Mutating a minibinder against a DUF6916 family protein

The target was a DUF6916 family protein from Methylovulum miyakonense.

Target sequence: MLDTVCAQNFNPHIGKACRLSHPDGLSFDLVIDSVTETPKLQRPQDIRTPFSVLLTGDLTASFHLGTFTIEVDGATFLSDVYIERVAPPWGLEPDKAFYQIIFN

Starting binder sequence: MTREEKIKETARRHRDRILKLSPSEQQKAIAEASRALYRLLYGITVPTGLFDPPPPDRSGHPSYEEQQRLVEILFQ

Modelled complex:
Amino acid sequence: MLDTVCAQNFNPHIGKACRLSHPDGLSFDLVIDSVTETPKLQRPQDIRTPFSVLLTGDLTASFHLGTFTIEVDGATFLSDVYIERVAPPWGLEPDKAFYQIIFN
Amino acid sequence: MTREEKIKETARRHRDRILKLSPSEQQKAIAEASRALYRLLYGITVPTGLFDPPPPDRSGHPSYEEQQRLVEILFQ
């Protein structure tokens, strides 16, 4: 669930392909590239360390933003995840589409 | 009002709204707030449709690092 998932839940999947399914019936294949914790954003009432996930995909089959179900290894990992395209991180190749998920 | 004061006030208003939302609603609201801050900081309007192209006279989506900075501003 979105309110209980933490960075450690993503760690085993770093480097894996995942499938994003949109309610419209469209799907996109991405790679989970990295997970970054942002503890300086943690508020006193939070029980989870805030983190973000970077994903990559093919430029020719890209999207800008949407809410998706994420499948990894043929099984639903997370549902109702908002994912938004970002410009490439500093120093990385611009020949891929980059996407971010923010968990606060 | 100075530019910095406008950015802080915009961040505060969005933050107050975001903290009242469910987790799934918060992700979307954070993205909306980040786009508002990006517009204030850089003068760039980020497209919002599933397949919307970038505006013709620019523009990137914020970079991964820029997006992280916008979230920091939002919750400082």

All structures and effects described here are model predictions, and none was measured experimentally.

1. Ile30Ser, Val71Ile and Glu72Pro came together. The binder's Ile30, in helix 2, had rested on target Asn104; in helix 3, Val71 had grazed the target and Glu72 had formed a salt bridge with its Lys40. The mutant was expected to reduce affinity sharply, leaving the starting sequence as the working design. It could not be placed reliably on the target. Proline removes the charge and may disrupt the helix, but no mutation could be blamed individually.

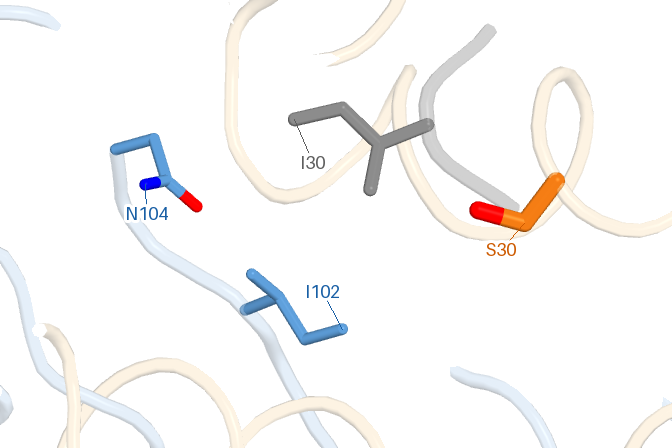
Ile30Ser overlaid on the earlier pose near target Ile102 and Asn104, with the old side chain gray, the new one orange and target residues blue. Each close-up shows one of several predicted models, with close polar atoms joined by dashes; the text counts only contacts that most of the models share.

2. Gln67Arg changed a helix 3 residue that lay against target Gln100. It was expected to enhance affinity and entered the working design. Arginine hydrogen-bonded to Gln100, packed against target Glu84 and Ile102, and made a salt bridge with Glu84. Its length and positive charge probably suited this partly acidic strand surface.

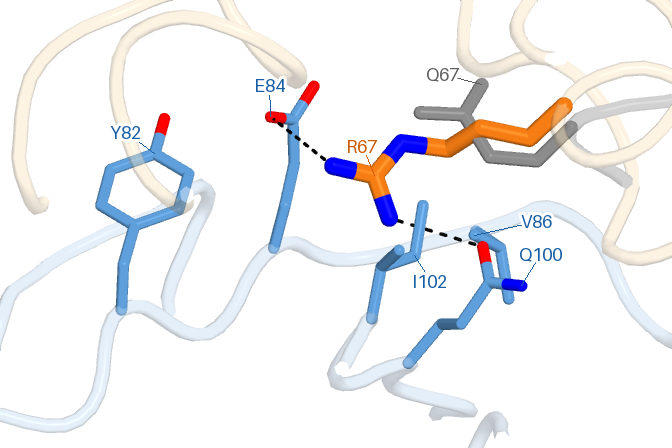
Gln67Arg with target Glu84, Gln100 and Ile102.

3. Gly49Ser added a side chain in the binder's loop, where glycine barely reached target His64 and Leu65. Affinity was expected to fall, so glycine stayed. Serine gained nothing, and neighboring Thr48 lost its packing on target Leu65. The loop may need a backbone shape that glycine adopts more easily.

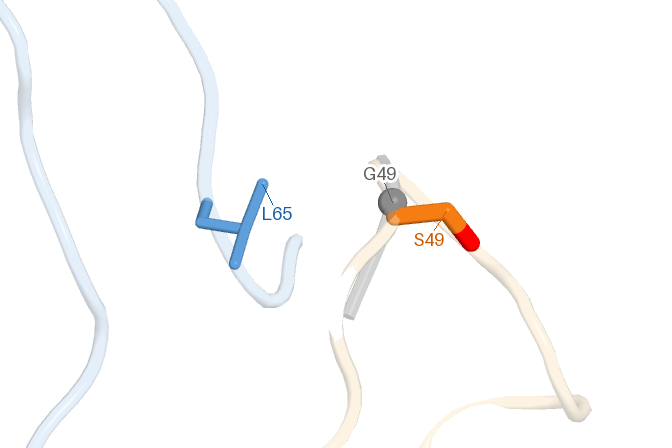
Gly49Ser beside target Leu65.

4. Ala31Gly removed a helix 2 methyl group that touched target Tyr82. The mutation was expected to enhance affinity and was carried forward. Glycine itself made little contact, but binder Arg67 gained packing on target Val86, and binder Val71 on target Ile102. Although glycine usually destabilizes helices, here it may have let the binder settle closer.

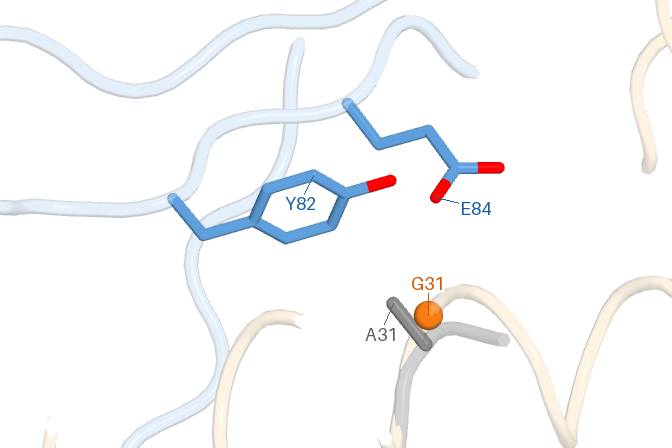
Ala31Gly with target Tyr82 and Glu84.

5. Gln27Phe, Lys28Trp and Arg67Asn were combined. Gln27 and Lys28, in helix 2, had packed on target Tyr82, with Gln27 also hydrogen-bonding to the backbone of target Tyr82 and Ile102; Arg67 had paired with target Glu84. A large reduction in affinity was expected, and all three were dropped. Both aromatic rings touched Tyr82, and Asn67 hydrogen-bonded to Glu84, but the two backbone bonds and the salt bridge were gone. Ring packing apparently could not replace them.

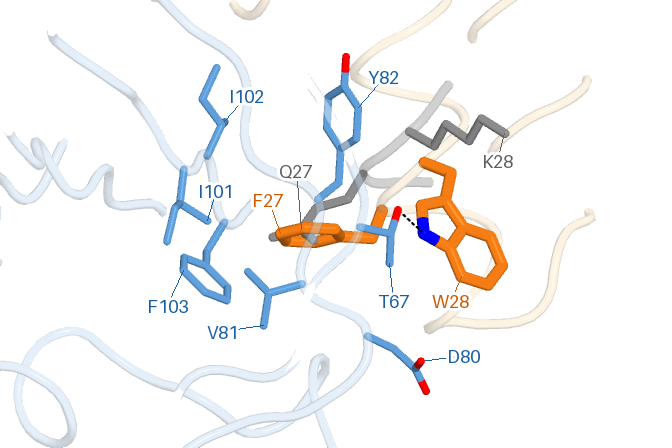
Gln27Phe and Lys28Trp with target Val81, Tyr82, Ile101 and Phe103.

6. Thr48Ser trimmed a loop residue that packed on target Leu65. Affinity was expected to remain about the same, and the working design kept threonine. Serine hardly touched Leu65, but the backbones of binder Leu50 and Asp52 gained hydrogen bonds to target His64, perhaps compensating.

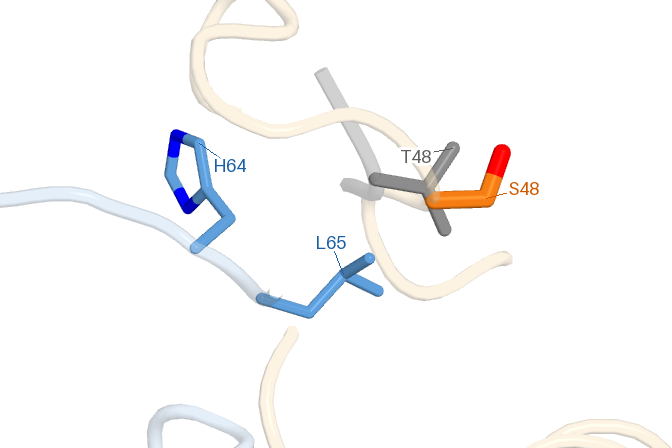
Thr48Ser near target His64 and Leu65.

7. Arg67Phe replaced the residue that bonded to target Glu84 and Gln100. This was expected to reduce affinity, so arginine was retained. Phenylalanine still packed on both residues and on target Ile102, but could form neither salt bridge nor side-chain hydrogen bond. Arginine's advantage therefore seemed to involve its charged tip as well as its bulk.

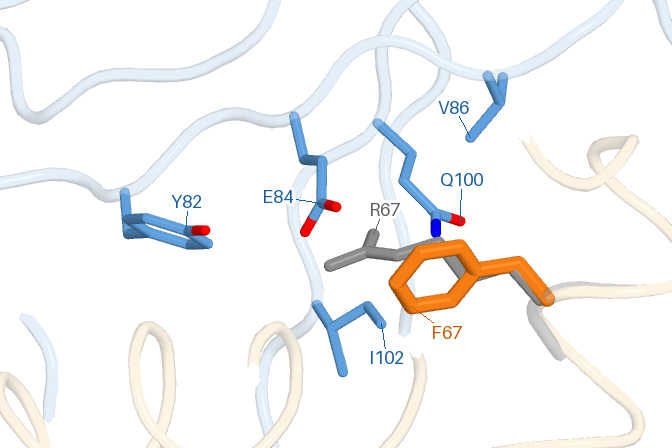
Arg67Phe with target Glu84, Gln100 and Ile102.

8. His61Tyr altered a loop residue that hydrogen-bonded to target His64 and the Arg85 backbone and packed on target Val86. Little change in affinity was expected, and histidine stayed. Tyrosine kept the His64 bond and lost the backbone bond, while adding packing on target Ala87. Either polar ring appeared adequate.

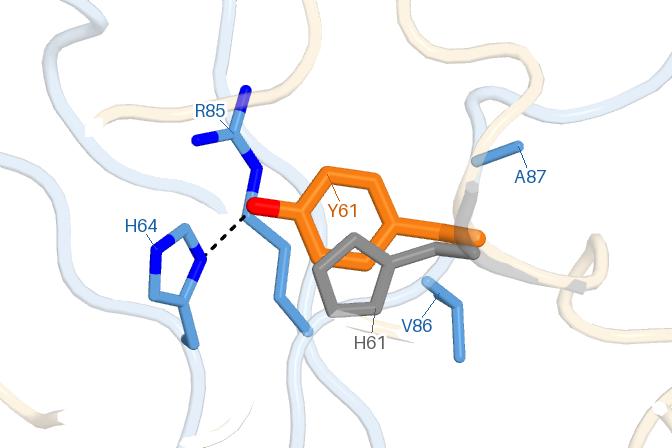
His61Tyr with target His64, Arg85, Val86 and Ala87.

9. This mutant carried Ile30Arg, Pro62Ile and Glu65Arg. Ile30 had touched target Asn104, the loop's Pro62 had made a backbone bond with target Ala87, and Glu65 in helix 3 had contacted target Pro89 and Trp90. The set was expected to reduce affinity greatly and was discarded. Ile62 preserved the backbone bond, but Arg30 sat near the like-charged target Arg43, and Arg65 held no steady contact. Either arginine could have contributed.

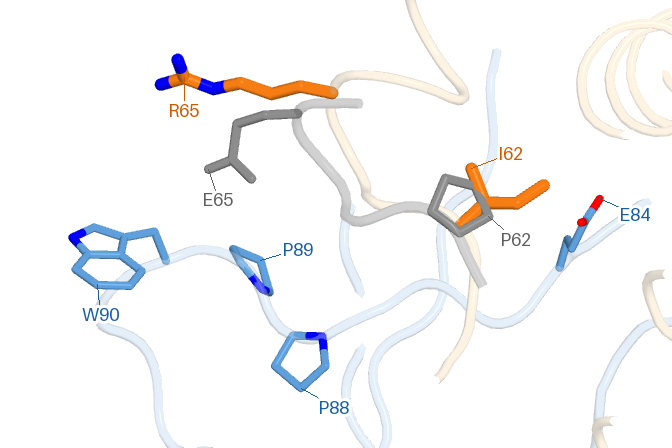
Pro62Ile and Glu65Arg near target Pro88, Pro89 and Trp90.

10. Ile44Val, Tyr64Phe and Leu74Ile were made together. Of these, only Tyr64, in helix 3, had steady contacts, packing on target Leu54, Pro89 and Gln100 and hydrogen-bonding to target Ser52 and Ala87. Affinity was expected to be essentially unchanged, and none was adopted. Phe64 kept the Leu54 and Gln100 packing and the backbone bond to Ala87, suggesting that tyrosine's hydroxyl was dispensable.

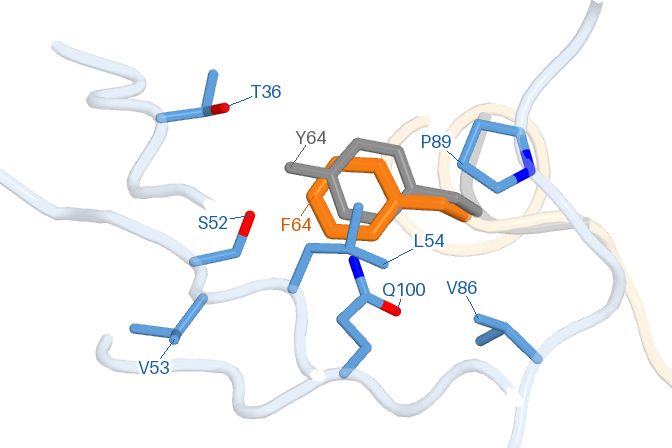
Tyr64Phe with target Ser52, Leu54, Pro89 and Gln100.

11. Pro47Ile, Arg58Ala and Tyr64Trp changed two loop residues, which touched target His64 and Ala87 respectively, and the ring lying on target Leu54. A steep drop in affinity was expected, so the working design stood. Ile47 and Ala58 lost steady contact, while Trp64 additionally reached target Thr36 and Val86. The loop losses or the larger ring might have been responsible.

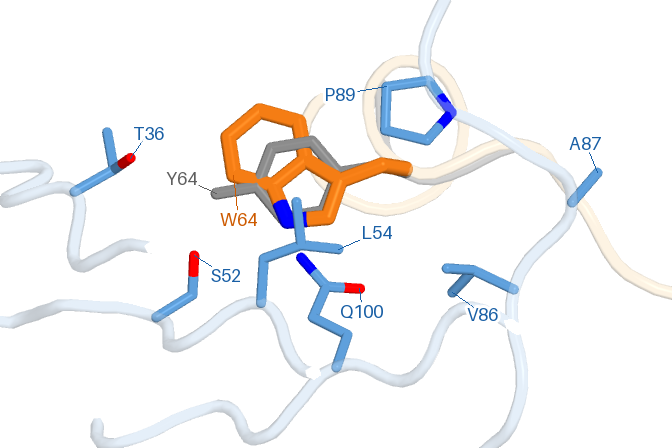
Tyr64Trp with target Thr36, Leu54, Val86 and Pro89.

12. Gly31Tyr, Arg58Tyr and Tyr64Arg replaced residues that had, respectively, skimmed target Tyr82, touched target Ala87 and packed on target Leu54. Together they were expected to reduce affinity and were not kept. Tyr31 bonded to the backbone of target Gln100 and Ile102, and Tyr58 touched target Pro88. However, Arg64 lost the contacts with target Ala87 and Pro89, and binder Glu65 let go of target Pro89 and Trp90. Loosening at this target loop may have outweighed the gains.

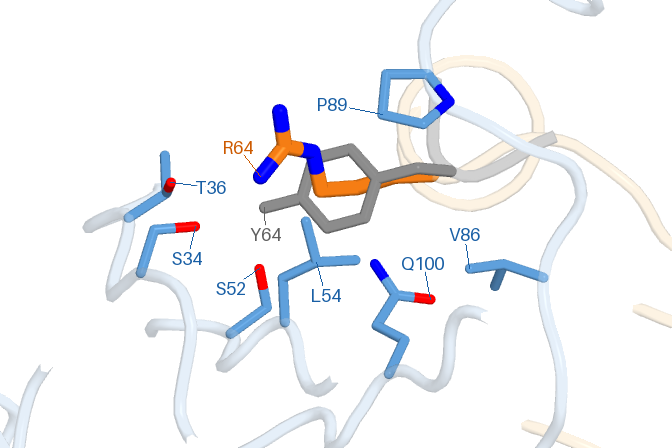
Tyr64Arg with target Leu54, Pro89 and Gln100.

13. Pro47Asn, Thr48Trp and Tyr64Val altered residues resting on the target's His64, Leu65 and Leu54, respectively. The expected effect was reduced affinity, and the mutant was set aside. Asn47 made no steady contact, Trp48 packed on target His64, and Val64 no longer reached target Leu54 or Gln100. Valine was plausibly too short, though its effect was not isolated.

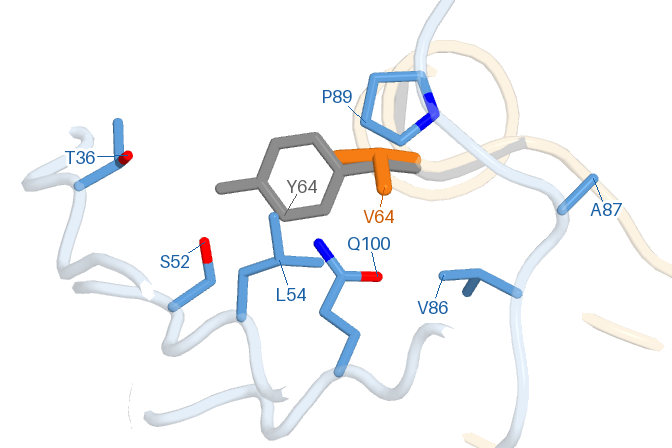
Tyr64Val with target Leu54, Val86 and Pro89.

14. Gln26Arg, Thr48Ser and Pro62Leu came as a set. Gln26, in helix 2, had no steady contact; Thr48 touched target Leu65, and Pro62 bonded through its backbone to target Ala87. This mutant was expected to enhance affinity and became the working design. Arg26 formed a salt bridge with target Asp46 and a hydrogen bond to the target Asn104 backbone, while binder Ser24 engaged target Leu2 and Asp3. Leu62 kept the backbone bond, and Ser48 barely met Leu65. Thr48Ser alone had been neutral, but the contributions of Arg26 and Leu62 could not be separated.

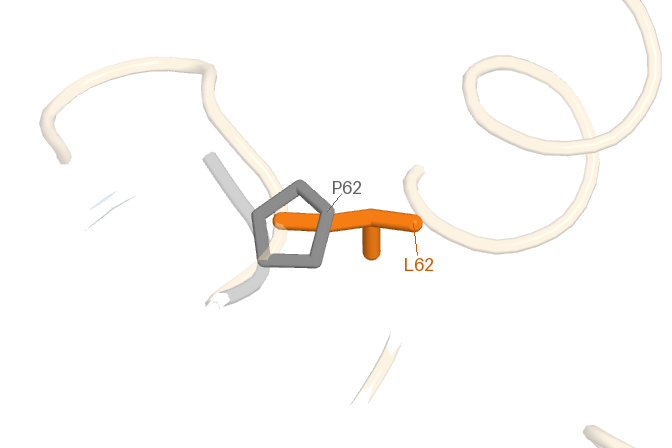
Pro62Leu, with no target residue close enough to be drawn.

15. Gly49Ser was tried in this new background, where glycine still only brushed target His64 and Leu65. It was expected to reduce affinity substantially and was rejected. Serine again added no contact, and binder Leu50 lost its packing on target Phe28 and Phe68. Glycine probably helped position its hydrophobic neighbor.

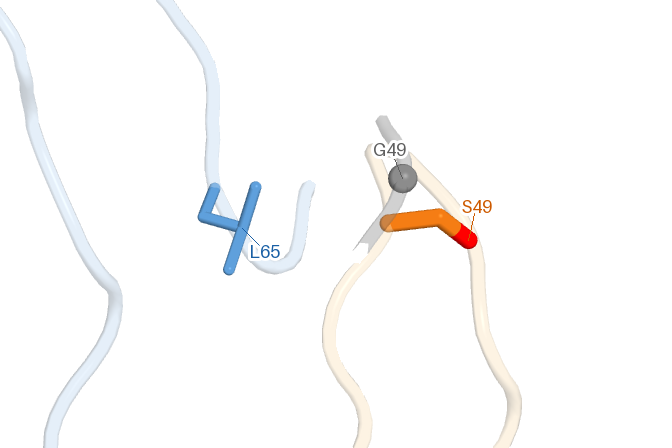
Gly49Ser next to target Leu65.

16. Gly31Ala restored the methyl group where glycine lay lightly against target Tyr82 and Glu84. Affinity was expected to fall markedly, so glycine remained. Alanine packed on Tyr82, but binder Arg35 lost target Leu65, and binder Leu50 lost target Phe28 and Phe68. The methyl may have shifted how the binder sat, consistent with the earlier gain on removing it.

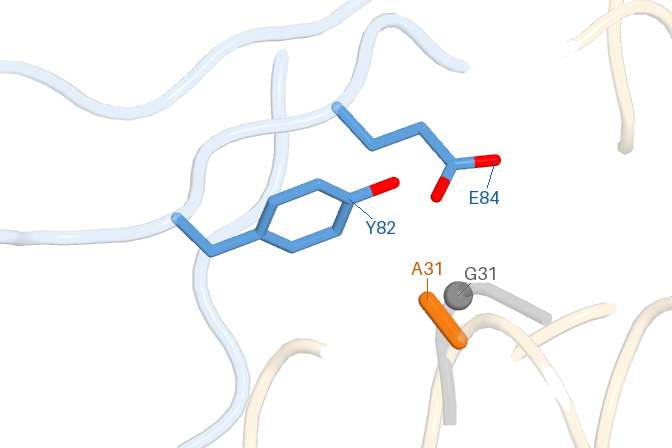
Gly31Ala with target Tyr82 and Glu84.

17. Gln27Lys replaced the amide that bonded to the backbone of target Tyr82 and Ile102. A severe loss of affinity was expected, and glutamine was kept. No dependable binding pose emerged. Glutamine can both donate and accept hydrogen bonds, whereas lysine only donates and the earlier phenylalanine did neither, which may explain the preference.

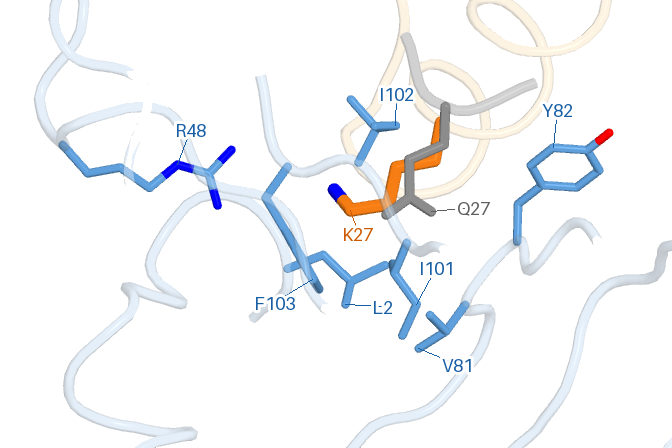
Gln27Lys with target Leu2, Arg48, Tyr82 and Ile102.

18. Ile30Gln put a polar side chain where isoleucine now packed on target Ile102. It was expected to reduce affinity considerably and was not adopted. Glutamine scarcely touched Ile102, and binder Leu19 and Ser24 lost contacts with target Arg43 and Leu2, respectively. A hydrophobic contact here probably steadied this end of the interface.

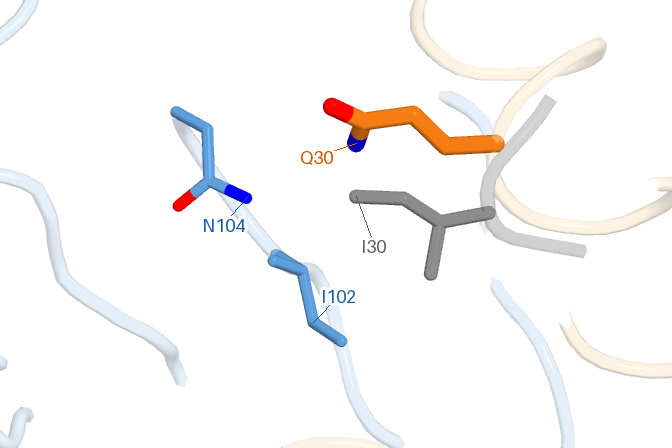
Ile30Gln with target Ile102 and Asn104.

19. Ile30Phe placed a larger hydrophobic residue at the same contact with target Ile102. Affinity was expected to drop sharply, and isoleucine stayed. The ring still touched Ile102, but binder Leu50 lost target Phe28, and binder Tyr64 lost its backbone bond to target Ala87. Shape evidently mattered alongside hydrophobicity, although the local contacts did not explain these distant losses.

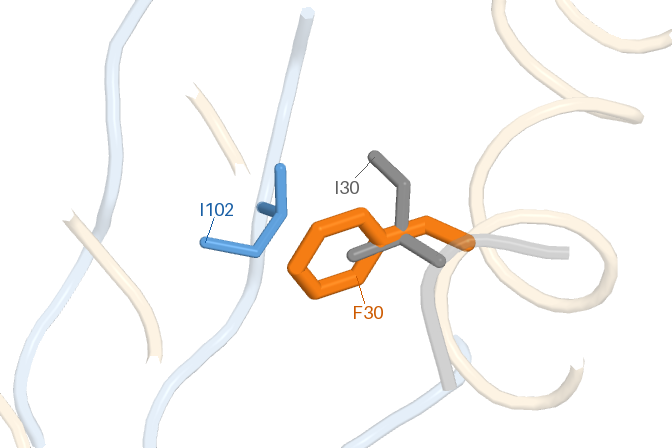
Ile30Phe beside target Ile102.

The best design was mutant 14, which carried Gln26Arg, Ala31Gly, Thr48Ser, Pro62Leu and Gln67Arg and was expected to have much higher affinity than the start.

Final binder sequence: MTREEKIKETARRHRDRILKLSPSERQKAIGEASRALYRLLYGITVPSGLFDPPPPDRSGHLSYEERQRLVEILFQ

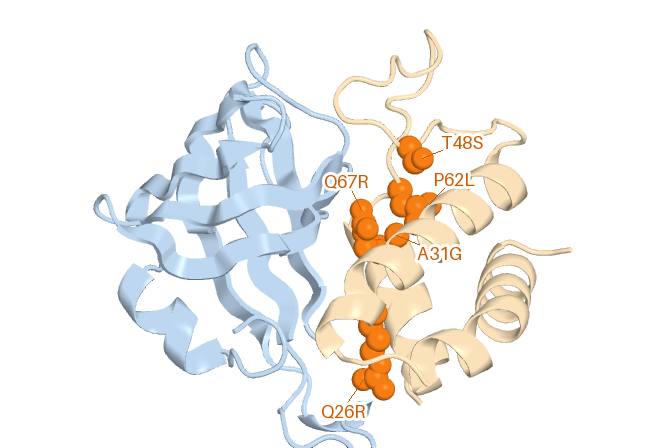
The final complex, with the target pale blue, the binder pale orange and side chains differing from the start as orange spheres.

The predictions favored a binder that fitted closely against the target's strands. In helix 2, that meant Gln27 bonding to the backbone of target Tyr82 and Ile102, a compact hydrophobic Ile30, and glycine at 31. Arginine was favored at 67, opposite target Glu84, and perhaps at 26, opposite target Asp46. Binder position 64 appeared to suit tyrosine or phenylalanine over target Leu54.

In the binder's loop, the predictions favored Gly49 ahead of Leu50 and Phe51, which covered the target's Phe28 and Phe63 but were never mutated themselves. Positions 48 and 61 tolerated serine and tyrosine, respectively. The changes to avoid were lysine at 27, glutamine or phenylalanine at 30, alanine at 31, serine at 49 and loss of the positive charge at 67.